The target was a KOW domain-containing protein from oysters (Ostreidae), possibly a single domain of a longer chain.

Target sequence: RKMMSSPLSKELRQKYNVRSMPIRKDDEVQVVRGHYKGQQVGKIVQVYRKKFVVYIERIQREKANGASVHVGIHPSKVVIVKLKIDKDRKRILDRKARSRQITDKGKHTEESVAMES

The starting binder was an antibody Fv: VH: QVQLVQSGAEVKKPGASVKVSCKASGYTFTKFAINWMRQAPGQGLEWMGWILPGIRETKYADKFQGRVTFTLDTSISTAYMELSRLRSDDTAVYYCARMGWEQLGALVYWGQGTLVTVSS VL: DVVMTQSPLSLPVTLGQPASISCRSSQSLLDSYGNQFLHWYLQKPGQSPQLLIYKASKRASGVPDRFSGSGSGTDFTLKISRVEAEDVGVYYCMQSLGGTYTFGQGTKLEIK

The predicted pose of the binder on its target:
């Protein structure tokens, strides 16, 4: 099981009816908390599961020897603004959206006309 | 190349509103916030806030909260800053600016500035 | 909020001589990874500001090597090793911690 999920942007939540997704390489994110809270969208270049951080393009520091290394950002500090889509991701999106529809219907006292929207 | 082009100078009376435009080109408009600054004659630079076009998120500096509104027209890659209930001390050059791709945190690309004069 | 204080506010300098501008922040601009969220700008007469130094010590593209930035945490310095006529203008430090910005008051550099 992927242990690292990040919230989706408002637009993506509306589009897919999903609140969060396991984050992966090539997703585009915005850092929304912390010192690196940014005014830009950056691409995930690596998901480092052992340290429970992601590396985002251009968010780096310099080591003593002058080499650049990425700063690790916790998934809770980013929002996914664009998903890298493939067949596996579509399947996950559909499953999570279906599960959430069932939960949302259980919360409402009235049924929708379509019942399966 | 990244370019920010602002609307022309304006003269306004106290109590009016002004809307300054900033047309962006040379990059994906939705990937970077547009920051707004102003500079009164003979005075220093003052940050007003930013808007991130892709998700339409805004941040306003506390001083301008309630009087300034940032809006967008993404179809023409243009950001707008509207300042209401103008006073004479709002006379300033207003700038838009964007962060550099590799200069995380630094404002690299600046518009040419828009002089707004508020006088009776 | 972060307060940025520059000194001096007026800096007359003889051509060819060094110049030094100080900037102090009310809180540390150094993060746990060693990045410093402090930048320097020059605004030449009649122009928009231009970036000189970013992250305290890195020169922006096209900036001559006579400009250097140093300092850490709360105290920062911009140095010009030999002032040239084209260096006239107002210098600003700016902090960018947490995605918000504060400028110093500006230092007007003039040739004596």
């Amino acid at each position: 099981r992927k242990m690292m999920s990040s919230p989706l942007s408002k637009e993506l939540r509306q589009k897919y009816n999903v609140r969060s997704m396991p984050i992966r390489k090539d997703d585009e994110v915005q850092v929304v908390r912390g010192h690196y809270k940014g005014q830009q969208v950056g691409k995930i270049v690596q998901v480092y599961r052992k340290k429970f951080v992601v590396y985002i393009e251009r968010i780096q520091r310099e080591k003593a020897n002058g080499a650049s290394v990425h700063v690790g950002i916790h998934p809770s500090k980013v929002v996914i603004v664009k998903l890298k889509i493939d067949k596996d991701r579509k399947r996950i999106l559909d499953r999570k959206a279906r599960s959430r529809q069932i939960t949302d219907k259980g919360k409402h006292t009235e049924e929708s006309v379509a019942m399966e929207s | 190349q990244v370019q920010l082009v602002q609307s022309g100078a304006e003269v306004k009376k106290p109590g009016a509103s002004v809307k300054v435009s900033c047309k962006a080109s040379g990059y994906t408009f939705t990937k970077f916030a547009i920051n707004w600054m102003r500079q009164a004659p003979g005075q220093g630079l003052e940050w007003m806030g930013w808007i991130l076009p892709g998700i339409r998120e805004t941040k306003y500096a506390d001083k301008f909260q309630g009087r300034v509104t940032f809006t967008l027209d993404t179809s023409i890659s243009t950001a707008y800053m509207e300042l209401s209930r103008l006073r004479s001390d709002d006379t300033a050059v207003y700038y838009c600016a964007r962060m550099g791709w590799e200069q995380l945190g630094a404002l690299v690309y600046w518009g040419q500035g828009t002089l707004v004069t508020v006088s009776s | 909020d972060v307060v940025m204080t520059q000194s001096p506010l007026s800096l007359p300098v003889t051509l060819g001589q060094p110049a030094s501008i100080s900037c102090r922040s009310s809180q540390s601009l150094l993060d746990s990874y060693g990045n410093q969220f402090l930048h320097w700008y020059l605004q030449k007469p009649g122009q928009s500001p231009q970036l000189l130094i970013y992250k305290a010590s890195k020169r922006a593209s096209g900036v001559p090597d006579r400009f250097s930035g140093s300092g850490s945490g709360t105290d920062f310095t911009l140095k010009i090793s030999r002032v040239e006529a084209e260096d006239v203008g107002v210098y600003y430090c700016m902090q960018s911690l947490g995605g918000t910005y504060t400028f110093g008051q500006g230092t007007k550099l003039e040739i004596k």

The site combined a loop running through His35, Tyr36, Gln39 and Gln40 with charged residues such as Glu28, Arg58, Arg61 and Glu62, and with nonpolar Val41, Val71 and Val81. Below, binder residues are marked HC (heavy chain) or LC (light chain) and numbered sequentially along each chain; unmarked residues are the target's. All structures and binding effects were computed, not measured, and may be mistaken.

Round 1 put arginine in place of HC Trp101, which lay against Glu57 and Arg58. The replacement was predicted to stabilize the complex and became the running best. The arginine still rested on Arg58, bringing like charges together, so the contacts did not readily explain the gain.

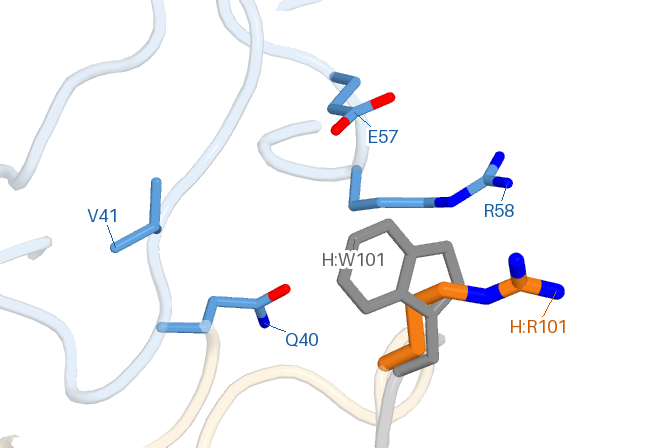
Arginine (orange) in place of HC Trp101 (gray), with the target's Gln40, Val41, Glu57 and Arg58 in blue. These views use one predicted model apiece and draw its polar contacts as dashes; only those that persist from model to model count as bonds in the text.

Round 2 tried asparagine in place of HC Met99, which leaned on Gln40. This was predicted to destabilize the complex, and methionine stayed. Asparagine scarcely reached Gln39 or Gln40, and LC Asp31 lost its packing against His35. The longer methionine probably filled the space better.

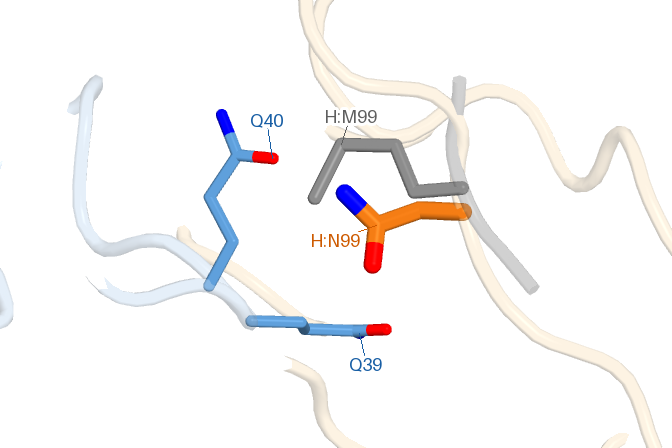
Asparagine in place of HC Met99, beside Gln39 and Gln40.

HC Phe32 also touched Gln40, and round 3 put methionine in its place. Predicted stability was about the same, leaving the running best unchanged. Methionine kept the contact, suggesting that it did not require an aromatic ring.

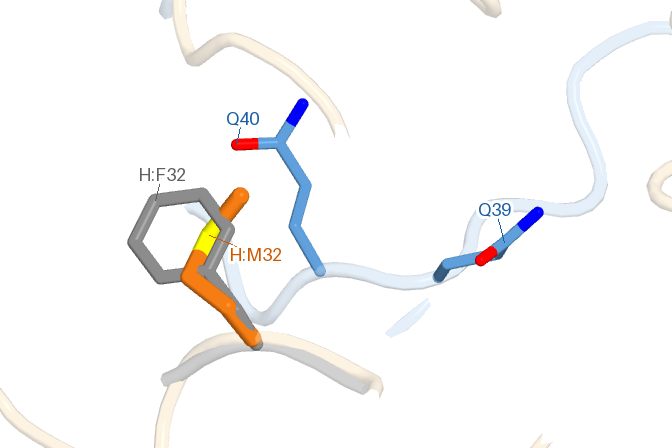
Methionine in place of HC Phe32, beside Gln39 and Gln40.

Round 4 introduced lysine in place of LC Gly99, which only grazed Lys37 and Gln39. Predicted to destabilize the complex, it was set aside. The lysine found no lasting partner, and packing was lost elsewhere at His35, Tyr36 and Gln40. Adding a side chain may have disturbed the fit of the surrounding loops.

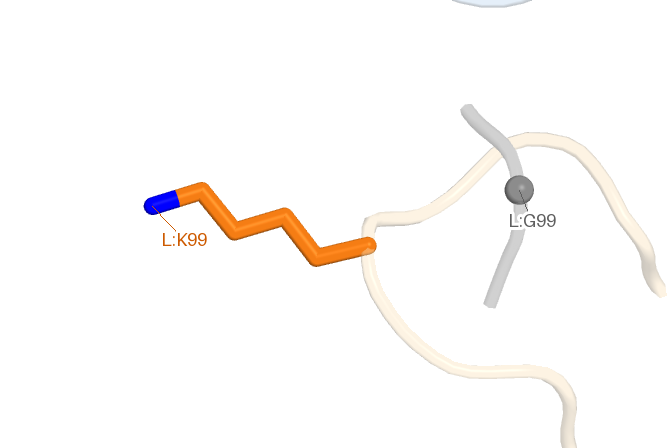
Lysine in place of LC Gly99, with the earlier binder overlaid on the new pose and no target residue near enough to show.

Round 5 tested glutamate in place of the same LC Gly99, at the fringe of Lys37 and Gln39. This too was predicted to destabilize the complex, so glycine remained. Glutamate merely brushed Lys37, and HC Trp50 came away from Gln39. Since both charges fared poorly, glycine's small size or backbone freedom probably mattered.

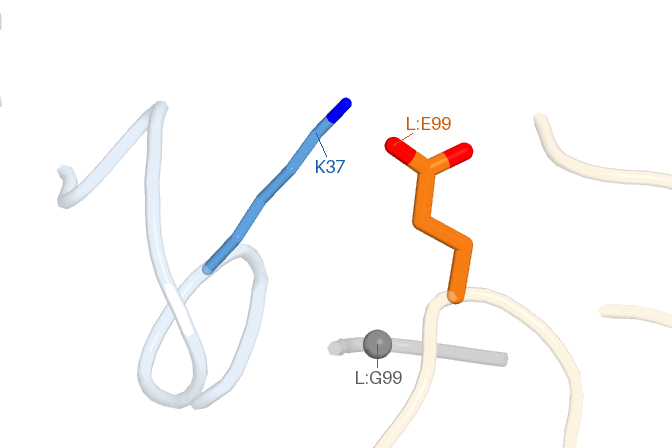
Glutamate in place of LC Gly99, near Lys37.

In round 6, valine stood in place of LC Leu97, which had rested against His35. The replacement was predicted to destabilize the complex and was dropped. Valine hardly met the histidine; although also nonpolar, it was apparently too short.

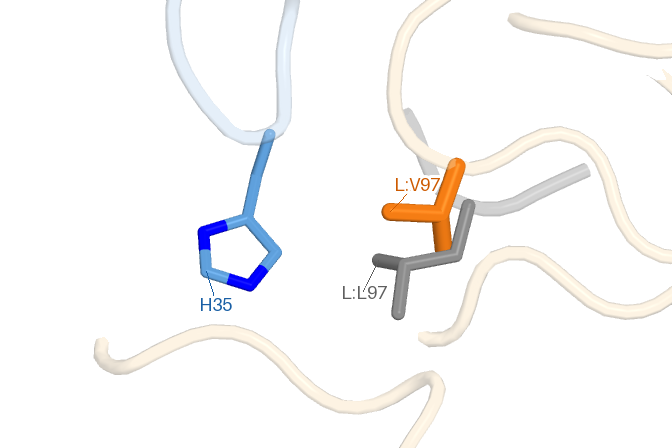
Valine in place of LC Leu97, near His35.

Round 7 put aspartate in place of LC Tyr33, which contacted Tyr36, Arg61 and Val71 and hydrogen-bonded to the Gly72 backbone. The change was predicted to stabilize the complex and joined HC Arg101 in the running best. Aspartate kept only the Val71 contact, and LC Asn35 lost its packing with Tyr36, but LC Asp31 gained a hydrogen bond to His35. That bond, or a negative charge near Arg61, may have outweighed the losses.

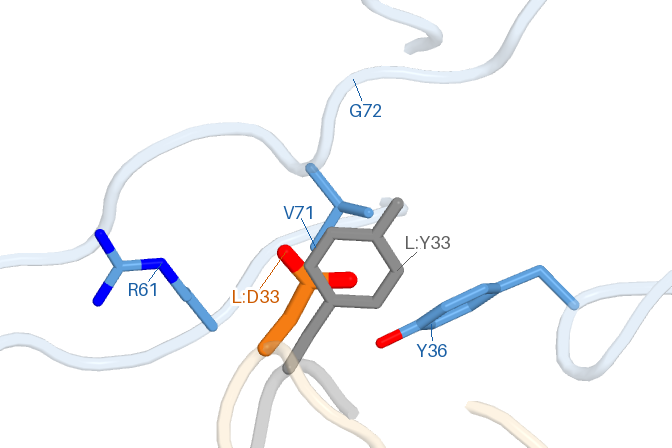
Aspartate in place of LC Tyr33, with Tyr36, Arg61, Val71 and Gly72.

Round 8 examined alanine in place of HC Lys31, which formed a salt bridge with Glu28 and met Val41 through packing and a backbone hydrogen bond. Alanine was predicted to destabilize the complex greatly, and lysine was retained. The backbone bond survived, but the salt bridge and packing did not. A new hydrogen bond from LC Asp33 to Tyr36 apparently could not make up for lysine's charge and reach.

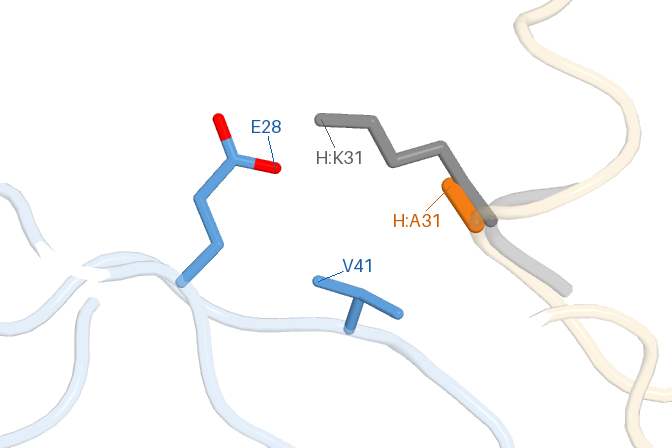
Alanine in place of HC Lys31, with Glu28 and Val41.

Round 9 brought alanine in place of HC Gly54, which had only a glancing contact with Glu11. Predicted to stabilize the complex, this replacement was carried into the running best. The alanine settled against Val81, and covering that nonpolar surface plausibly helped. Other contacts shifted too: HC Trp50 met Lys37, while Gln39 traded its hydrogen bonds to HC Ala33 and HC Asn35 for packing with HC Met99 and HC Leu104.

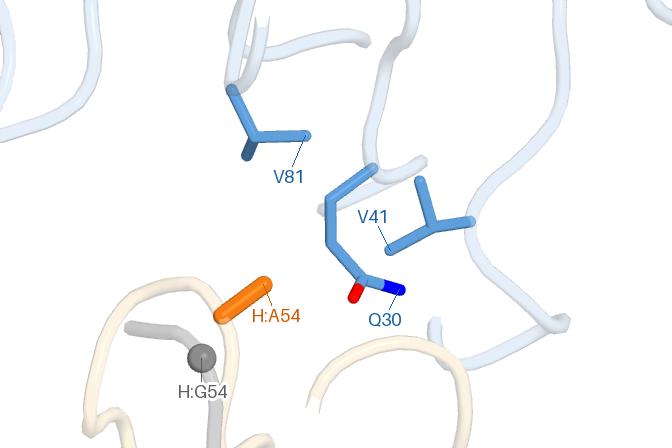
Alanine in place of HC Gly54, with Gln30, Val41 and Val81.

LC Asp31 lay against His35 and Tyr36 and hydrogen-bonded to both. With asparagine in its place in round 10, predicted stability hardly moved, and aspartate stayed. Asparagine preserved the packing with His35 and the bond to Tyr36, while LC Asp33 gained packing with Tyr36 and HC Ile55 with Gln30. Gains and losses seemed to balance.

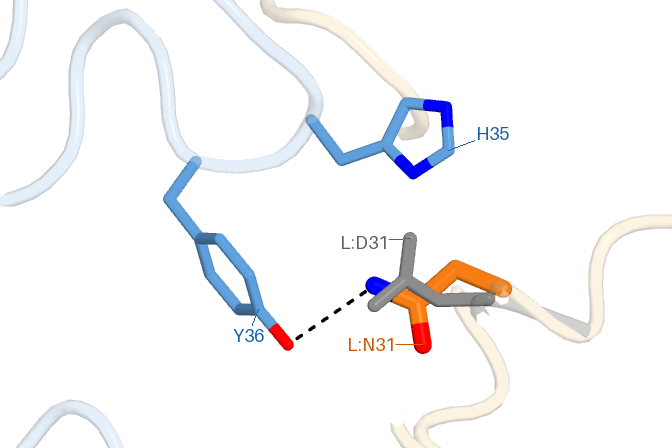
Asparagine in place of LC Asp31, beside His35 and Tyr36.

Round 11 tried glutamine in place of HC Gly105, which lightly touched Gln39. It was predicted to destabilize the complex and was not kept. Glutamine hydrogen-bonded to the backbone of Lys37 and Gln39, and the Gln39 bonds lost in round 9 returned. However, HC Trp50 left Lys37, HC Ala54 left Val81, and HC Arg101 lost a backbone hydrogen bond to Gln40. Making room for glutamine probably cost more than the added bonds repaid.

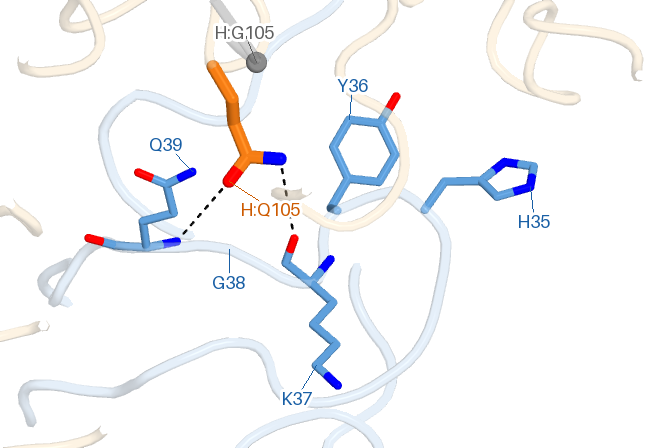
Glutamine in place of HC Gly105, along the target loop from His35 to Gln39.

Round 12 put tyrosine in place of LC Phe37, whose ring sat against Tyr36. The added hydroxyl was predicted to destabilize the complex severely, so phenylalanine remained. The new ring scarcely touched Tyr36, which also lost its packing with LC Asp31 and its hydrogen bond to LC Asn35. Despite some new packing elsewhere, the hydroxyl seemed to upset a closely fitted cluster.

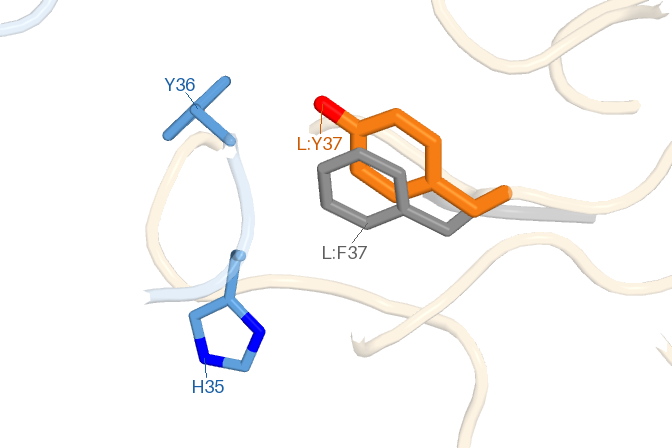
Tyrosine in place of LC Phe37, beside His35 and Tyr36.

Round 13 tested isoleucine in place of HC Arg56, which had no consistent contact with the target. Predicted stability was essentially unchanged, and the running best stood. Isoleucine found no partner either, which probably explained why such different chemistry was tolerated.

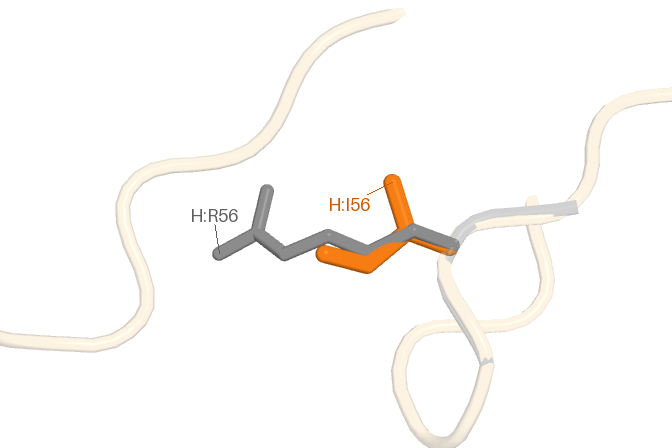
Isoleucine in place of HC Arg56, with no target residue near enough to show.

Round 14 introduced tyrosine in place of LC Asn35, which hydrogen-bonded to Tyr36 and the Gln60 backbone and leaned on Arg61. This was predicted to destabilize the complex sharply and was discarded. Tyrosine offered only packing against Tyr36, which lost contact with HC Leu104, and the salt bridge between LC Lys55 and Glu62 disappeared. The bulky ring presumably could not reproduce the small amide's bonding geometry.

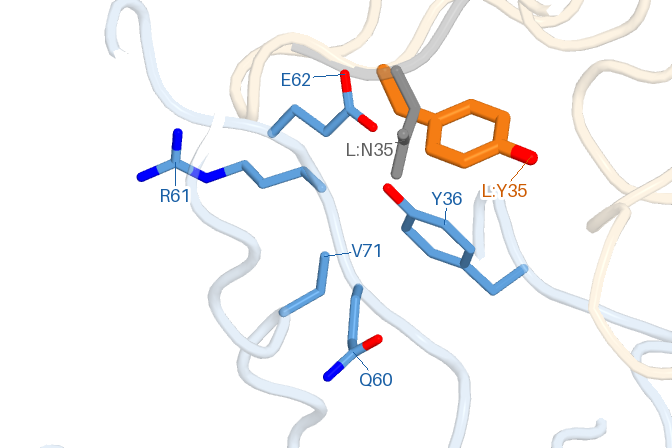
Tyrosine in place of LC Asn35, with Tyr36, Gln60, Arg61, Glu62 and Val71.

The best design overall carried arginine in place of HC Trp101, aspartate in place of LC Tyr33 and alanine in place of HC Gly54. Together they were predicted to stabilize the complex greatly relative to the start, and the interface was modelled with confidence.

Its sequence was: VH: QVQLVQSGAEVKKPGASVKVSCKASGYTFTKFAINWMRQAPGQGLEWMGWILPAIRETKYADKFQGRVTFTLDTSISTAYMELSRLRSDDTAVYYCARMGREQLGALVYWGQGTLVTVSS VL: DVVMTQSPLSLPVTLGQPASISCRSSQSLLDSDGNQFLHWYLQKPGQSPQLLIYKASKRASGVPDRFSGSGSGTDFTLKISRVEAEDVGVYYCMQSLGGTYTFGQGTKLEIK

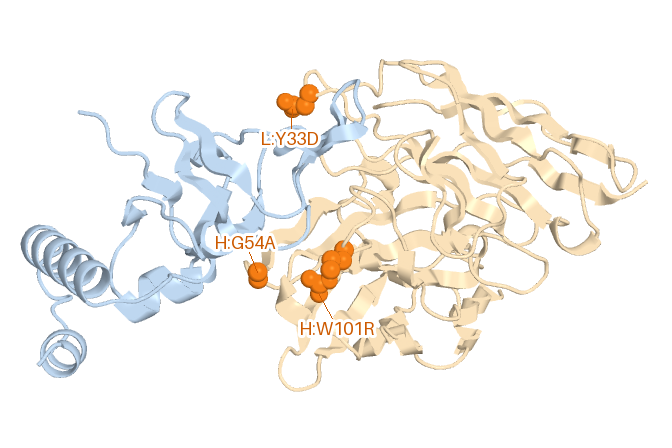
The whole final complex, with the target pale blue, the binder pale orange and the replaced side chains as orange spheres.

For this target, the predictions favored above all a long, positive side chain at HC 31 to reach Glu28 and Val41, a phenyl ring at LC 37 against Tyr36, and a small amide at LC 35 to bond with Tyr36 and the Gln60 backbone. They also preferred nonpolar side chains with enough reach, methionine at HC 99 and leucine at LC 97, along with alanine at HC 54 against Val81. Aspartate at LC 33 and arginine at HC 101 were favored over the aromatics they replaced, while HC 32, HC 56 and LC 31 tolerated the alternatives tried. The predictions argued against shortening HC 31, HC 99 or LC 97, placing tyrosine at LC 35 or LC 37, and putting long polar side chains where glycine sat at LC 99 and HC 105.